Scientist: The target is a bacterial FeoA family protein: MPLSMLNIGDIRQVNKIHGKDETRRFLESLGFVAGSTVSIVSENGGNFIINVKGSRIALSKALASKIFVA

The starting binder is a nanobody: QVQLQESGGGLVQAGGSLRLSCAASERISSFAAIGWFRQAPGREREFLAQILIRRDVTYYAESVKDRTTISRDNAKNTVYLEMNNLNADDTGIYFCAASRRIVVGLEPYFDYWGQGTQVTVSS

A model of the two together, with the target as the first chain:
Amino acid sequence: MPLSMLNIGDIRQVNKIHGKDETRRFLESLGFVAGSTVSIVSENGGNFIINVKGSRIALSKALASKIFVA
Amino acid sequence: QVQLQESGGGLVQAGGSLRLSCAASERISSFAAIGWFRQAPGREREFLAQILIRRDVTYYAESVKDRTTISRDNAKNTVYLEMNNLNADDTGIYFCAASRRIVVGLEPYFDYWGQGTQVTVSS
Repeated sequence: MPLSMLNIGDIRQVNKIHGKDETRRFLESLGFVAGSTVSIVSENGGNFIINVKGSRIALSKALASKIFVA
Repeated sequence: QVQLQESGGGLVQAGGSLRLSCAASERISSFAAIGWFRQAPGREREFLAQILIRRDVTYYAESVKDRTTISRDNAKNTVYLEMNNLNADDTGIYFCAASRRIVVGLEPYFDYWGQGTQVTVSS
């Protein structure tokens, strides 16, 4: 299930990241690695504020949709 | 009060290169992200490149990544944009922007902006 489809307040764990190796490594460098706890803090106009491992990160829907959670 | 000042704009020939500087009024490590945007006449401002200062990670817009480099000089409190192989479509006002939050290319989340520097590409 893509992270972009979660409801605000849902807490899940990263399963895998889809896309090119470059995109995957970039998202992993931000903390999106398998087993990491993630949640959506807010969503506005297709832009997401995501909490991952205690850090808040602003991502586009396109990038958030590449992050799959379990 | 945070100030960002761009320099290095001007007239450049097609096929040439630009190197822009963004000088900050405080240490650049106080920001989580510093990046570059540009605006061509009659178009919306577009993201070009950014660096996540504390993580030392760069991120580039797909349309320019092959010919663009963002870098920094902490001692000078300055971030640089280099772009090669310029063409007429690269004409516009180039803006430096910064955020204290970790943001990836999302214009509304950049809170500090320079006044911009004009780059004009001639044939």

How does it sit?

Colleague: Its CDR3 lies along a target strand, with Ile102 and Val104 forming backbone hydrogen bonds to target Ala58. CDR2 meets the target helix carrying Phe26, and framework Lys65 forms a salt bridge with target Glu22. Numbering is sequential along each chain. The structures and the effect of every mutation are computed predictions, not measurements.

Scientist: Binder Leu106 rests against target Asn47, Ala58, Leu59 and Ser60. What does p.Leu106Phe do?

Colleague: Predicted affinity falls sharply. No reliable binding pose emerges, perhaps because a rigid ring cannot fit where leucine does.

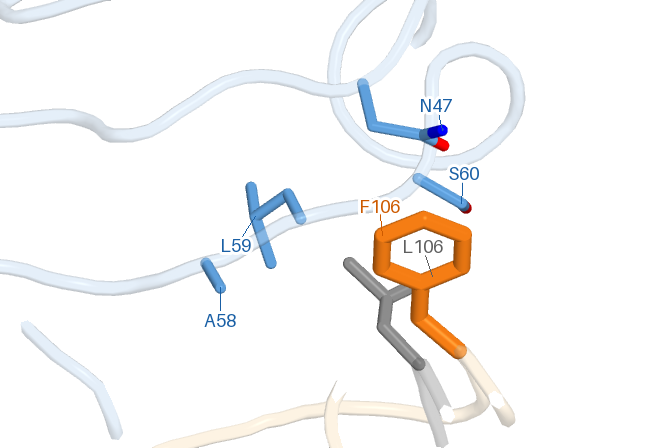
Binder p.Leu106Phe, with the old side chain gray, the new one orange, and target Asn47, Ala58, Leu59 and Ser60 blue. Here and below, any dashes link polar atoms that lie close in one sampled model; the discussion ignores those that don't recur across predictions.

Scientist: And p.Ile102Ser, where the binder's isoleucine touches target Ile57?

Colleague: It is predicted to impair binding severely, and the pose becomes uncertain. Serine could still make the backbone hydrogen bond, so the loss of nonpolar packing is the likelier cause.

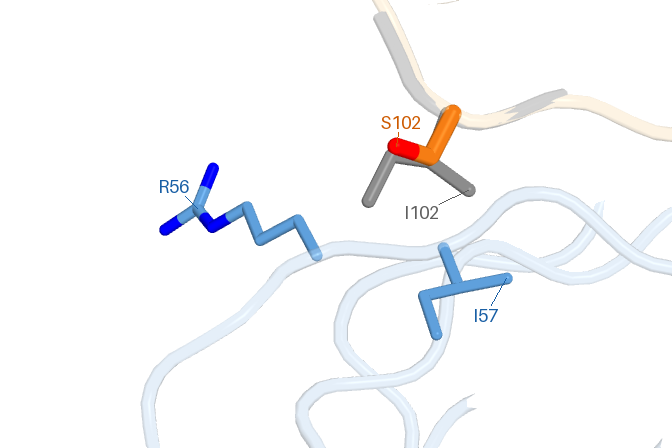
Binder p.Ile102Ser, overlaid on the earlier pose, with target Arg56 and Ile57.

Scientist: In CDR2, Val57 leans on target Phe26. How does p.Val57Gln fare?

Colleague: Predicted affinity drops steeply, with no dependable placement of the binder. A longer, polar side chain probably makes a poor partner for that ring.

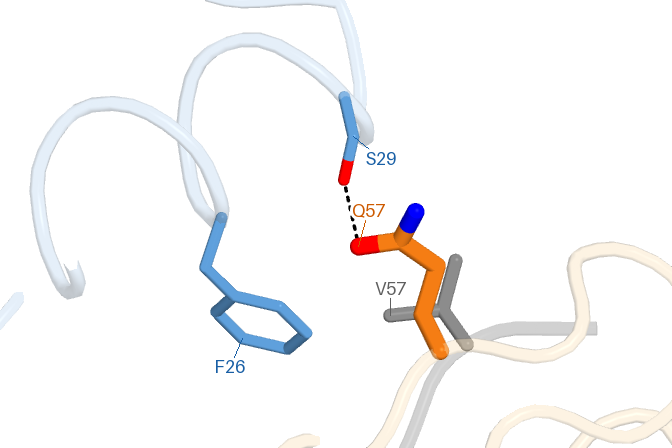
Binder p.Val57Gln beside target Phe26 and Ser29.

Scientist: Binder Val104 contacts target Phe26, Leu59 and Leu63. What about p.Val104Met?

Colleague: Predicted binding is far weaker, and the complex is poorly defined. Methionine is also hydrophobic, which suggests that this patch needs valine's compact, branched shape.

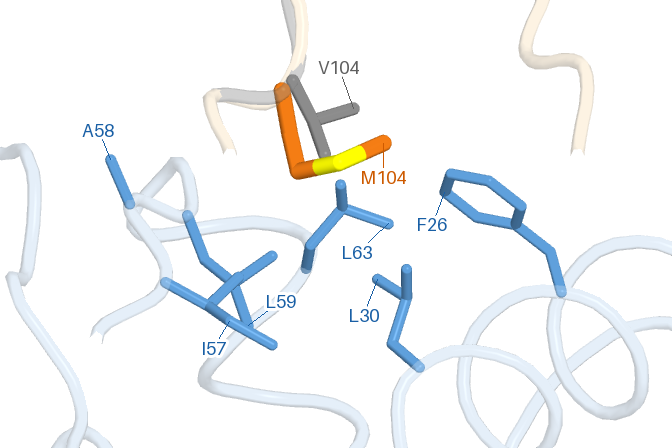
Binder p.Val104Met among target Phe26, Leu30, Leu59 and Leu63.

Scientist: What happens with p.Tyr109Gln? The binder's tyrosine covers target Asn47, Ile49 and Ala58.

Colleague: There is a large fall in predicted affinity, so the starting design remains the current lead. The new contacts are uncertain, but glutamine presumably cannot replace the ring's broad packing surface.

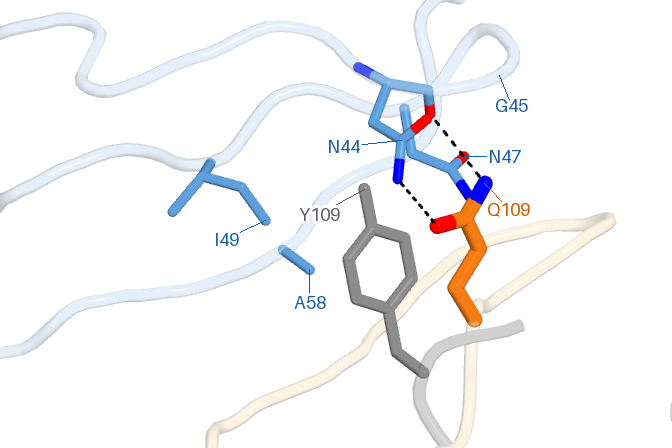
Binder p.Tyr109Gln near target Asn47, Ile49 and Ala58.

Scientist: Arg101 in CDR3 has no consistent contact with the target. What comes of p.Arg101Gly?

Colleague: Predicted affinity rises, and this design becomes the current lead. Glycine makes no lasting contact either, so contacts don't explain the gain. It may help the neighbouring loop residues settle against the target strand.

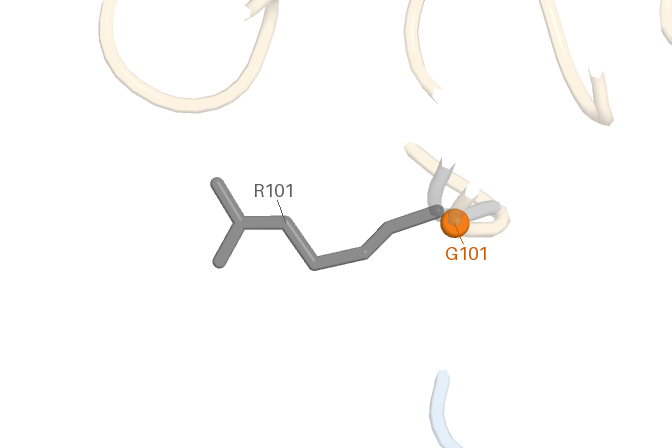
Binder p.Arg101Gly, with no target residue close enough to draw.

Scientist: Ala33 in CDR1 also lacks a regular target partner. What does adding p.Ala33Val do?

Colleague: It is predicted to improve binding, so the current lead now carries Val33 and Gly101. The valine stays off the target, but binder Glu62 gains a salt bridge with target Lys20, which also comes near the like-charged binder Lys65. The effect may be indirect, through packing within the nanobody.

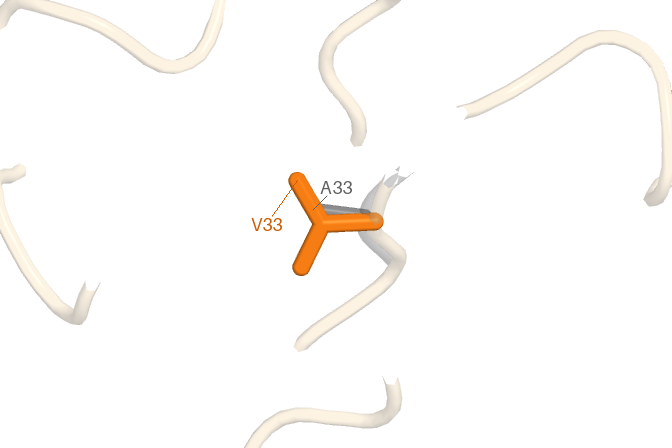
Binder p.Ala33Val, with no target residue near enough to show.

Scientist: Binder Tyr59 lies against target Phe26. How does p.Tyr59Ile compare with the current lead?

Colleague: Its predicted affinity is much lower, and no convincing pose is found. Hydrophobicity alone seems insufficient here, and the flat aromatic face may be what counts.

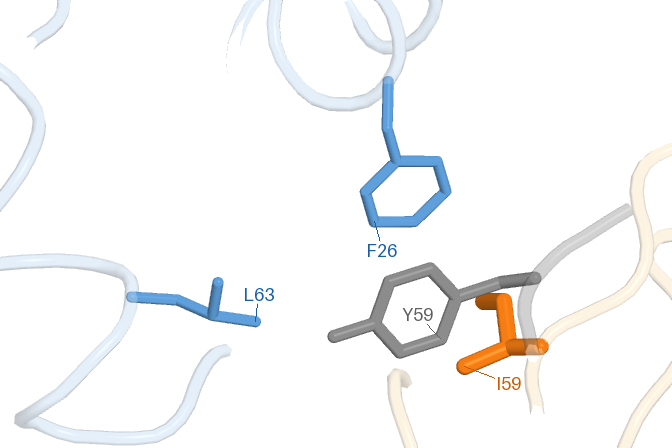
Binder p.Tyr59Ile with target Phe26 and Leu63.

Scientist: And p.Tyr109Asn, replacing the binder ring that sits on target Asn47, Ile49 and Ala58?

Colleague: That is predicted to impair binding greatly, leaving the pose unresolved. Asparagine and glutamine both have polar amide side chains, and probably neither covers the target's nonpolar Ile49 as tyrosine does.

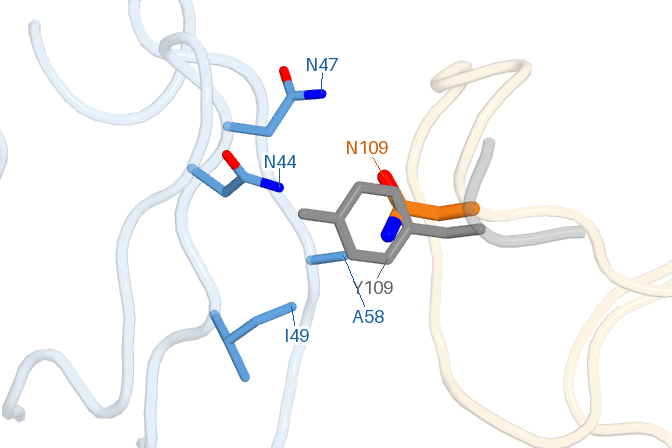
Binder p.Tyr109Asn near target Asn44, Asn47, Ile49 and Ala58.

Scientist: What does p.Val104Met do in the current lead, at the binder valine facing target Phe26, Leu59 and Leu63?

Colleague: Predicted affinity again falls a long way, without a trustworthy pose. The mutations carried forward apparently do nothing to accommodate a longer side chain here.

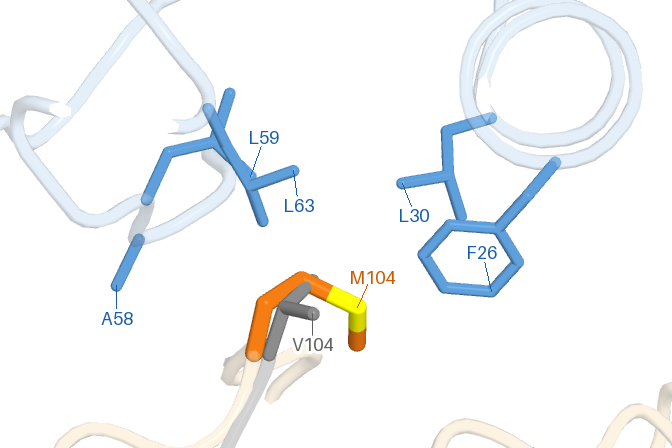
Binder p.Val104Met with target Phe26, Ala58, Leu59 and Leu63.

Scientist: Binder Val103 touches target Ala58. What is the effect of p.Val103Trp?

Colleague: A heavy loss of predicted affinity. The binder cannot be placed with confidence, but the bulky indole may disturb the backbone pairing on either side of it.

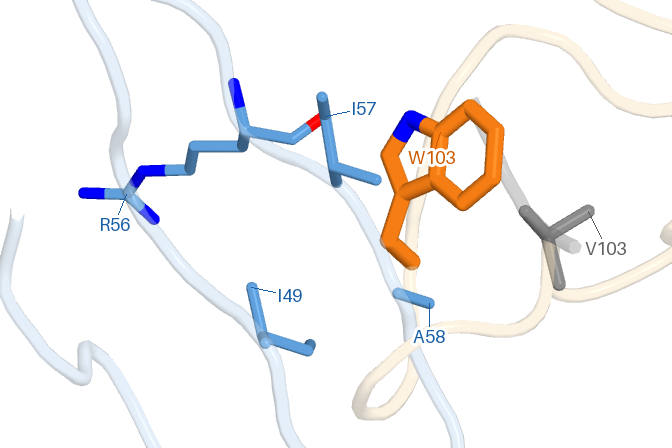
Binder p.Val103Trp, superimposed on the earlier pose, with target Ile49, Arg56, Ile57 and Ala58.

Scientist: Binder Ile102 meets target Ile57 and pairs its backbone with target Ala58. How about p.Ile102Phe?

Colleague: Predicted binding weakens greatly. Phenylalanine keeps both interactions, but binder Arg55 loses its hydrogen bond to the backbone of target Leu30. The larger ring may nudge CDR2 out of position. Taken with serine, this suggests a need for a medium-sized hydrophobic residue.

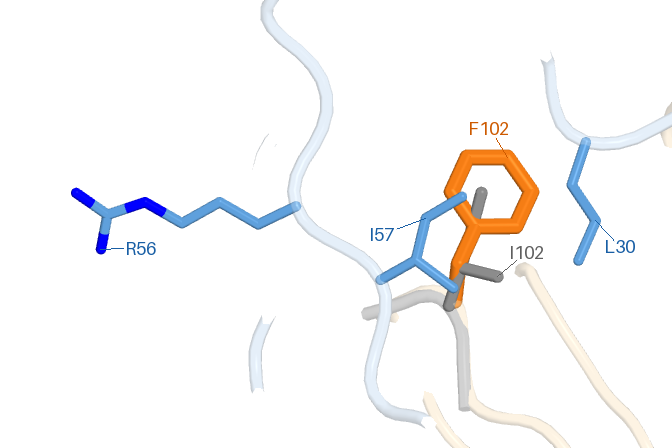
Binder p.Ile102Phe beside target Leu30, Arg56 and Ile57.

Scientist: And p.Val103Ile, at the binder valine resting on target Ala58?

Colleague: Predicted affinity falls, though less than with tryptophan. Isoleucine touches the same alanine, so the contacts offer no explanation. Space may be tight enough for one extra carbon to matter.

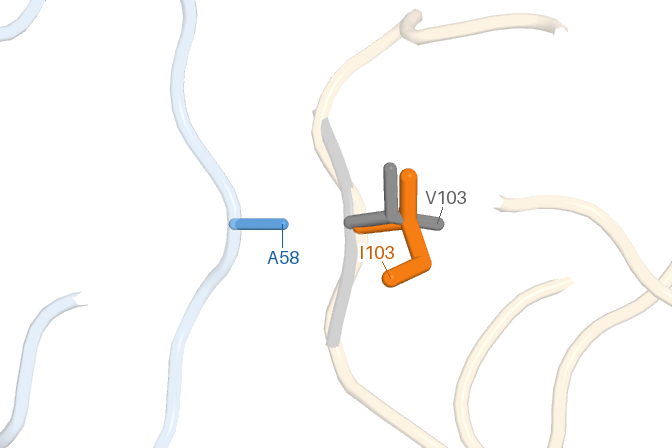
Binder p.Val103Ile next to target Ala58.

Scientist: How does the current lead take p.Leu106Phe, where its leucine meets target Asn47, Ala58, Leu59 and Ser60?

Colleague: The mutation is predicted to impair binding severely, as in the starting design. The pose is again in doubt, consistent with a site that suits leucine's shape better than a ring.

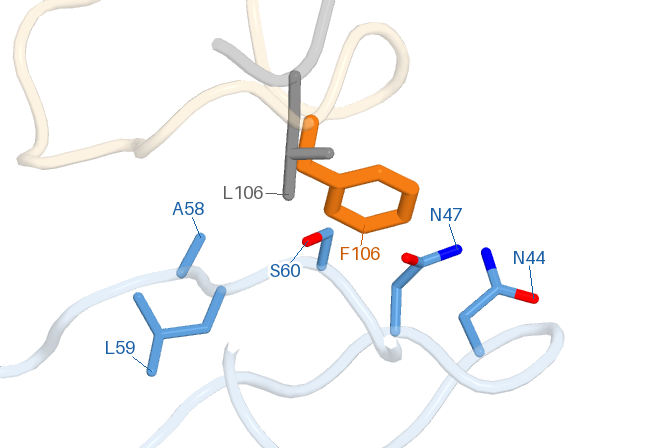
Binder p.Leu106Phe among target Asn44, Asn47, Ala58, Leu59 and Ser60.

Scientist: What about p.Tyr59Trp, at the binder tyrosine touching target Phe26?

Colleague: Predicted affinity rises, and Trp59 joins Val33 and Gly101 in the current lead. Tryptophan keeps the contact with target Phe26 and also reaches target Thr23. A broader aromatic face probably covers more of the helix, which fits the loss with isoleucine too.

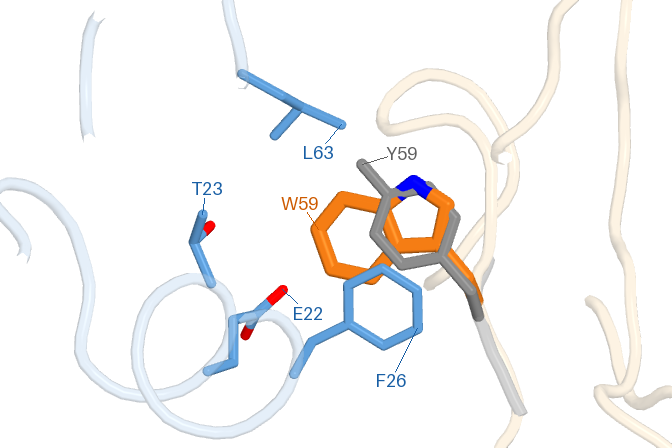
Binder p.Tyr59Trp with target Glu22, Thr23, Phe26 and Leu63.

Scientist: With Trp59 in place, what does p.Val103Trp do at the binder's contact with target Ala58?

Colleague: Predicted affinity falls sharply, and the current lead stands. There is no well-defined pose, but both larger residues tried here point toward limited room.

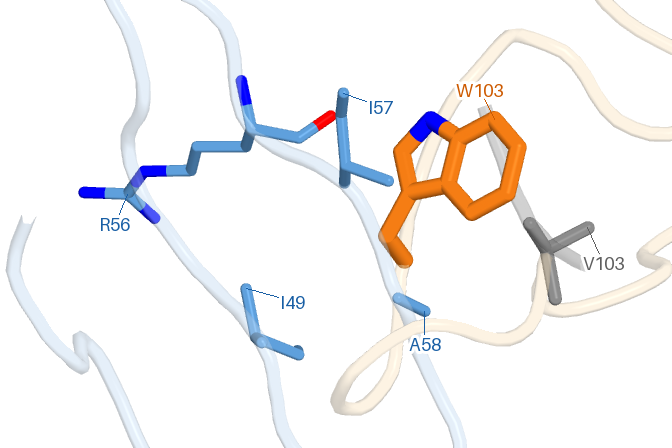
Binder p.Val103Trp, laid over the earlier pose, beside target Ile49, Arg56, Ile57 and Ala58.

Scientist: Which design comes out best overall?

Colleague: The one combining p.Ala33Val, p.Tyr59Trp and p.Arg101Gly. Its predicted affinity is far above that of the starting design, and its interface is modelled with confidence.

Its sequence is: QVQLQESGGGLVQAGGSLRLSCAASERISSFAVIGWFRQAPGREREFLAQILIRRDVTWYAESVKDRTTISRDNAKNTVYLEMNNLNADDTGIYFCAASRGIVVGLEPYFDYWGQGTQVTVSS

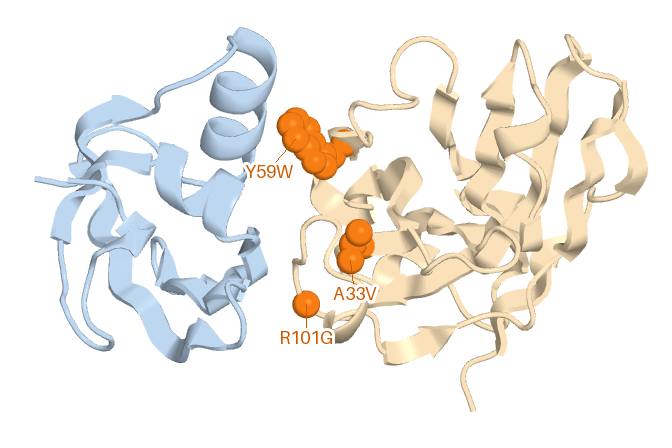
The whole final complex, with the target pale blue, the binder pale orange, and side chains that differ from the start as orange spheres.

Scientist: So what does this target want from a binder?

Colleague: The predictions favor a CDR3 that pairs its backbone with target Ala58 and presents closely fitting aliphatic side chains. That means binder Ile102 against target Ile57, a small valine at 103, Val104 against the target's Phe26, Leu59 and Leu63, and Leu106 along the strand. Binder Tyr109 adds a ring over target Ile49.

On the helix side, they favor surrounding target Phe26 with binder Leu52, Val57 and a large aromatic at 59, preferably tryptophan. Binder Arg55 bonds to the backbone of target Ser29 and Leu30, while binder Glu62 and Lys65 pair with target Lys20 and Glu22, though no mutation tests these polar contacts directly. Away from direct contact, valine at binder position 33 and glycine at 101 are preferred.

In the binder, the predictions argue against extra bulk at 102, 103 or 106, a longer chain at 104, the polar replacements tried at 57, 102 and 109, and giving up the aromatic ring at 59.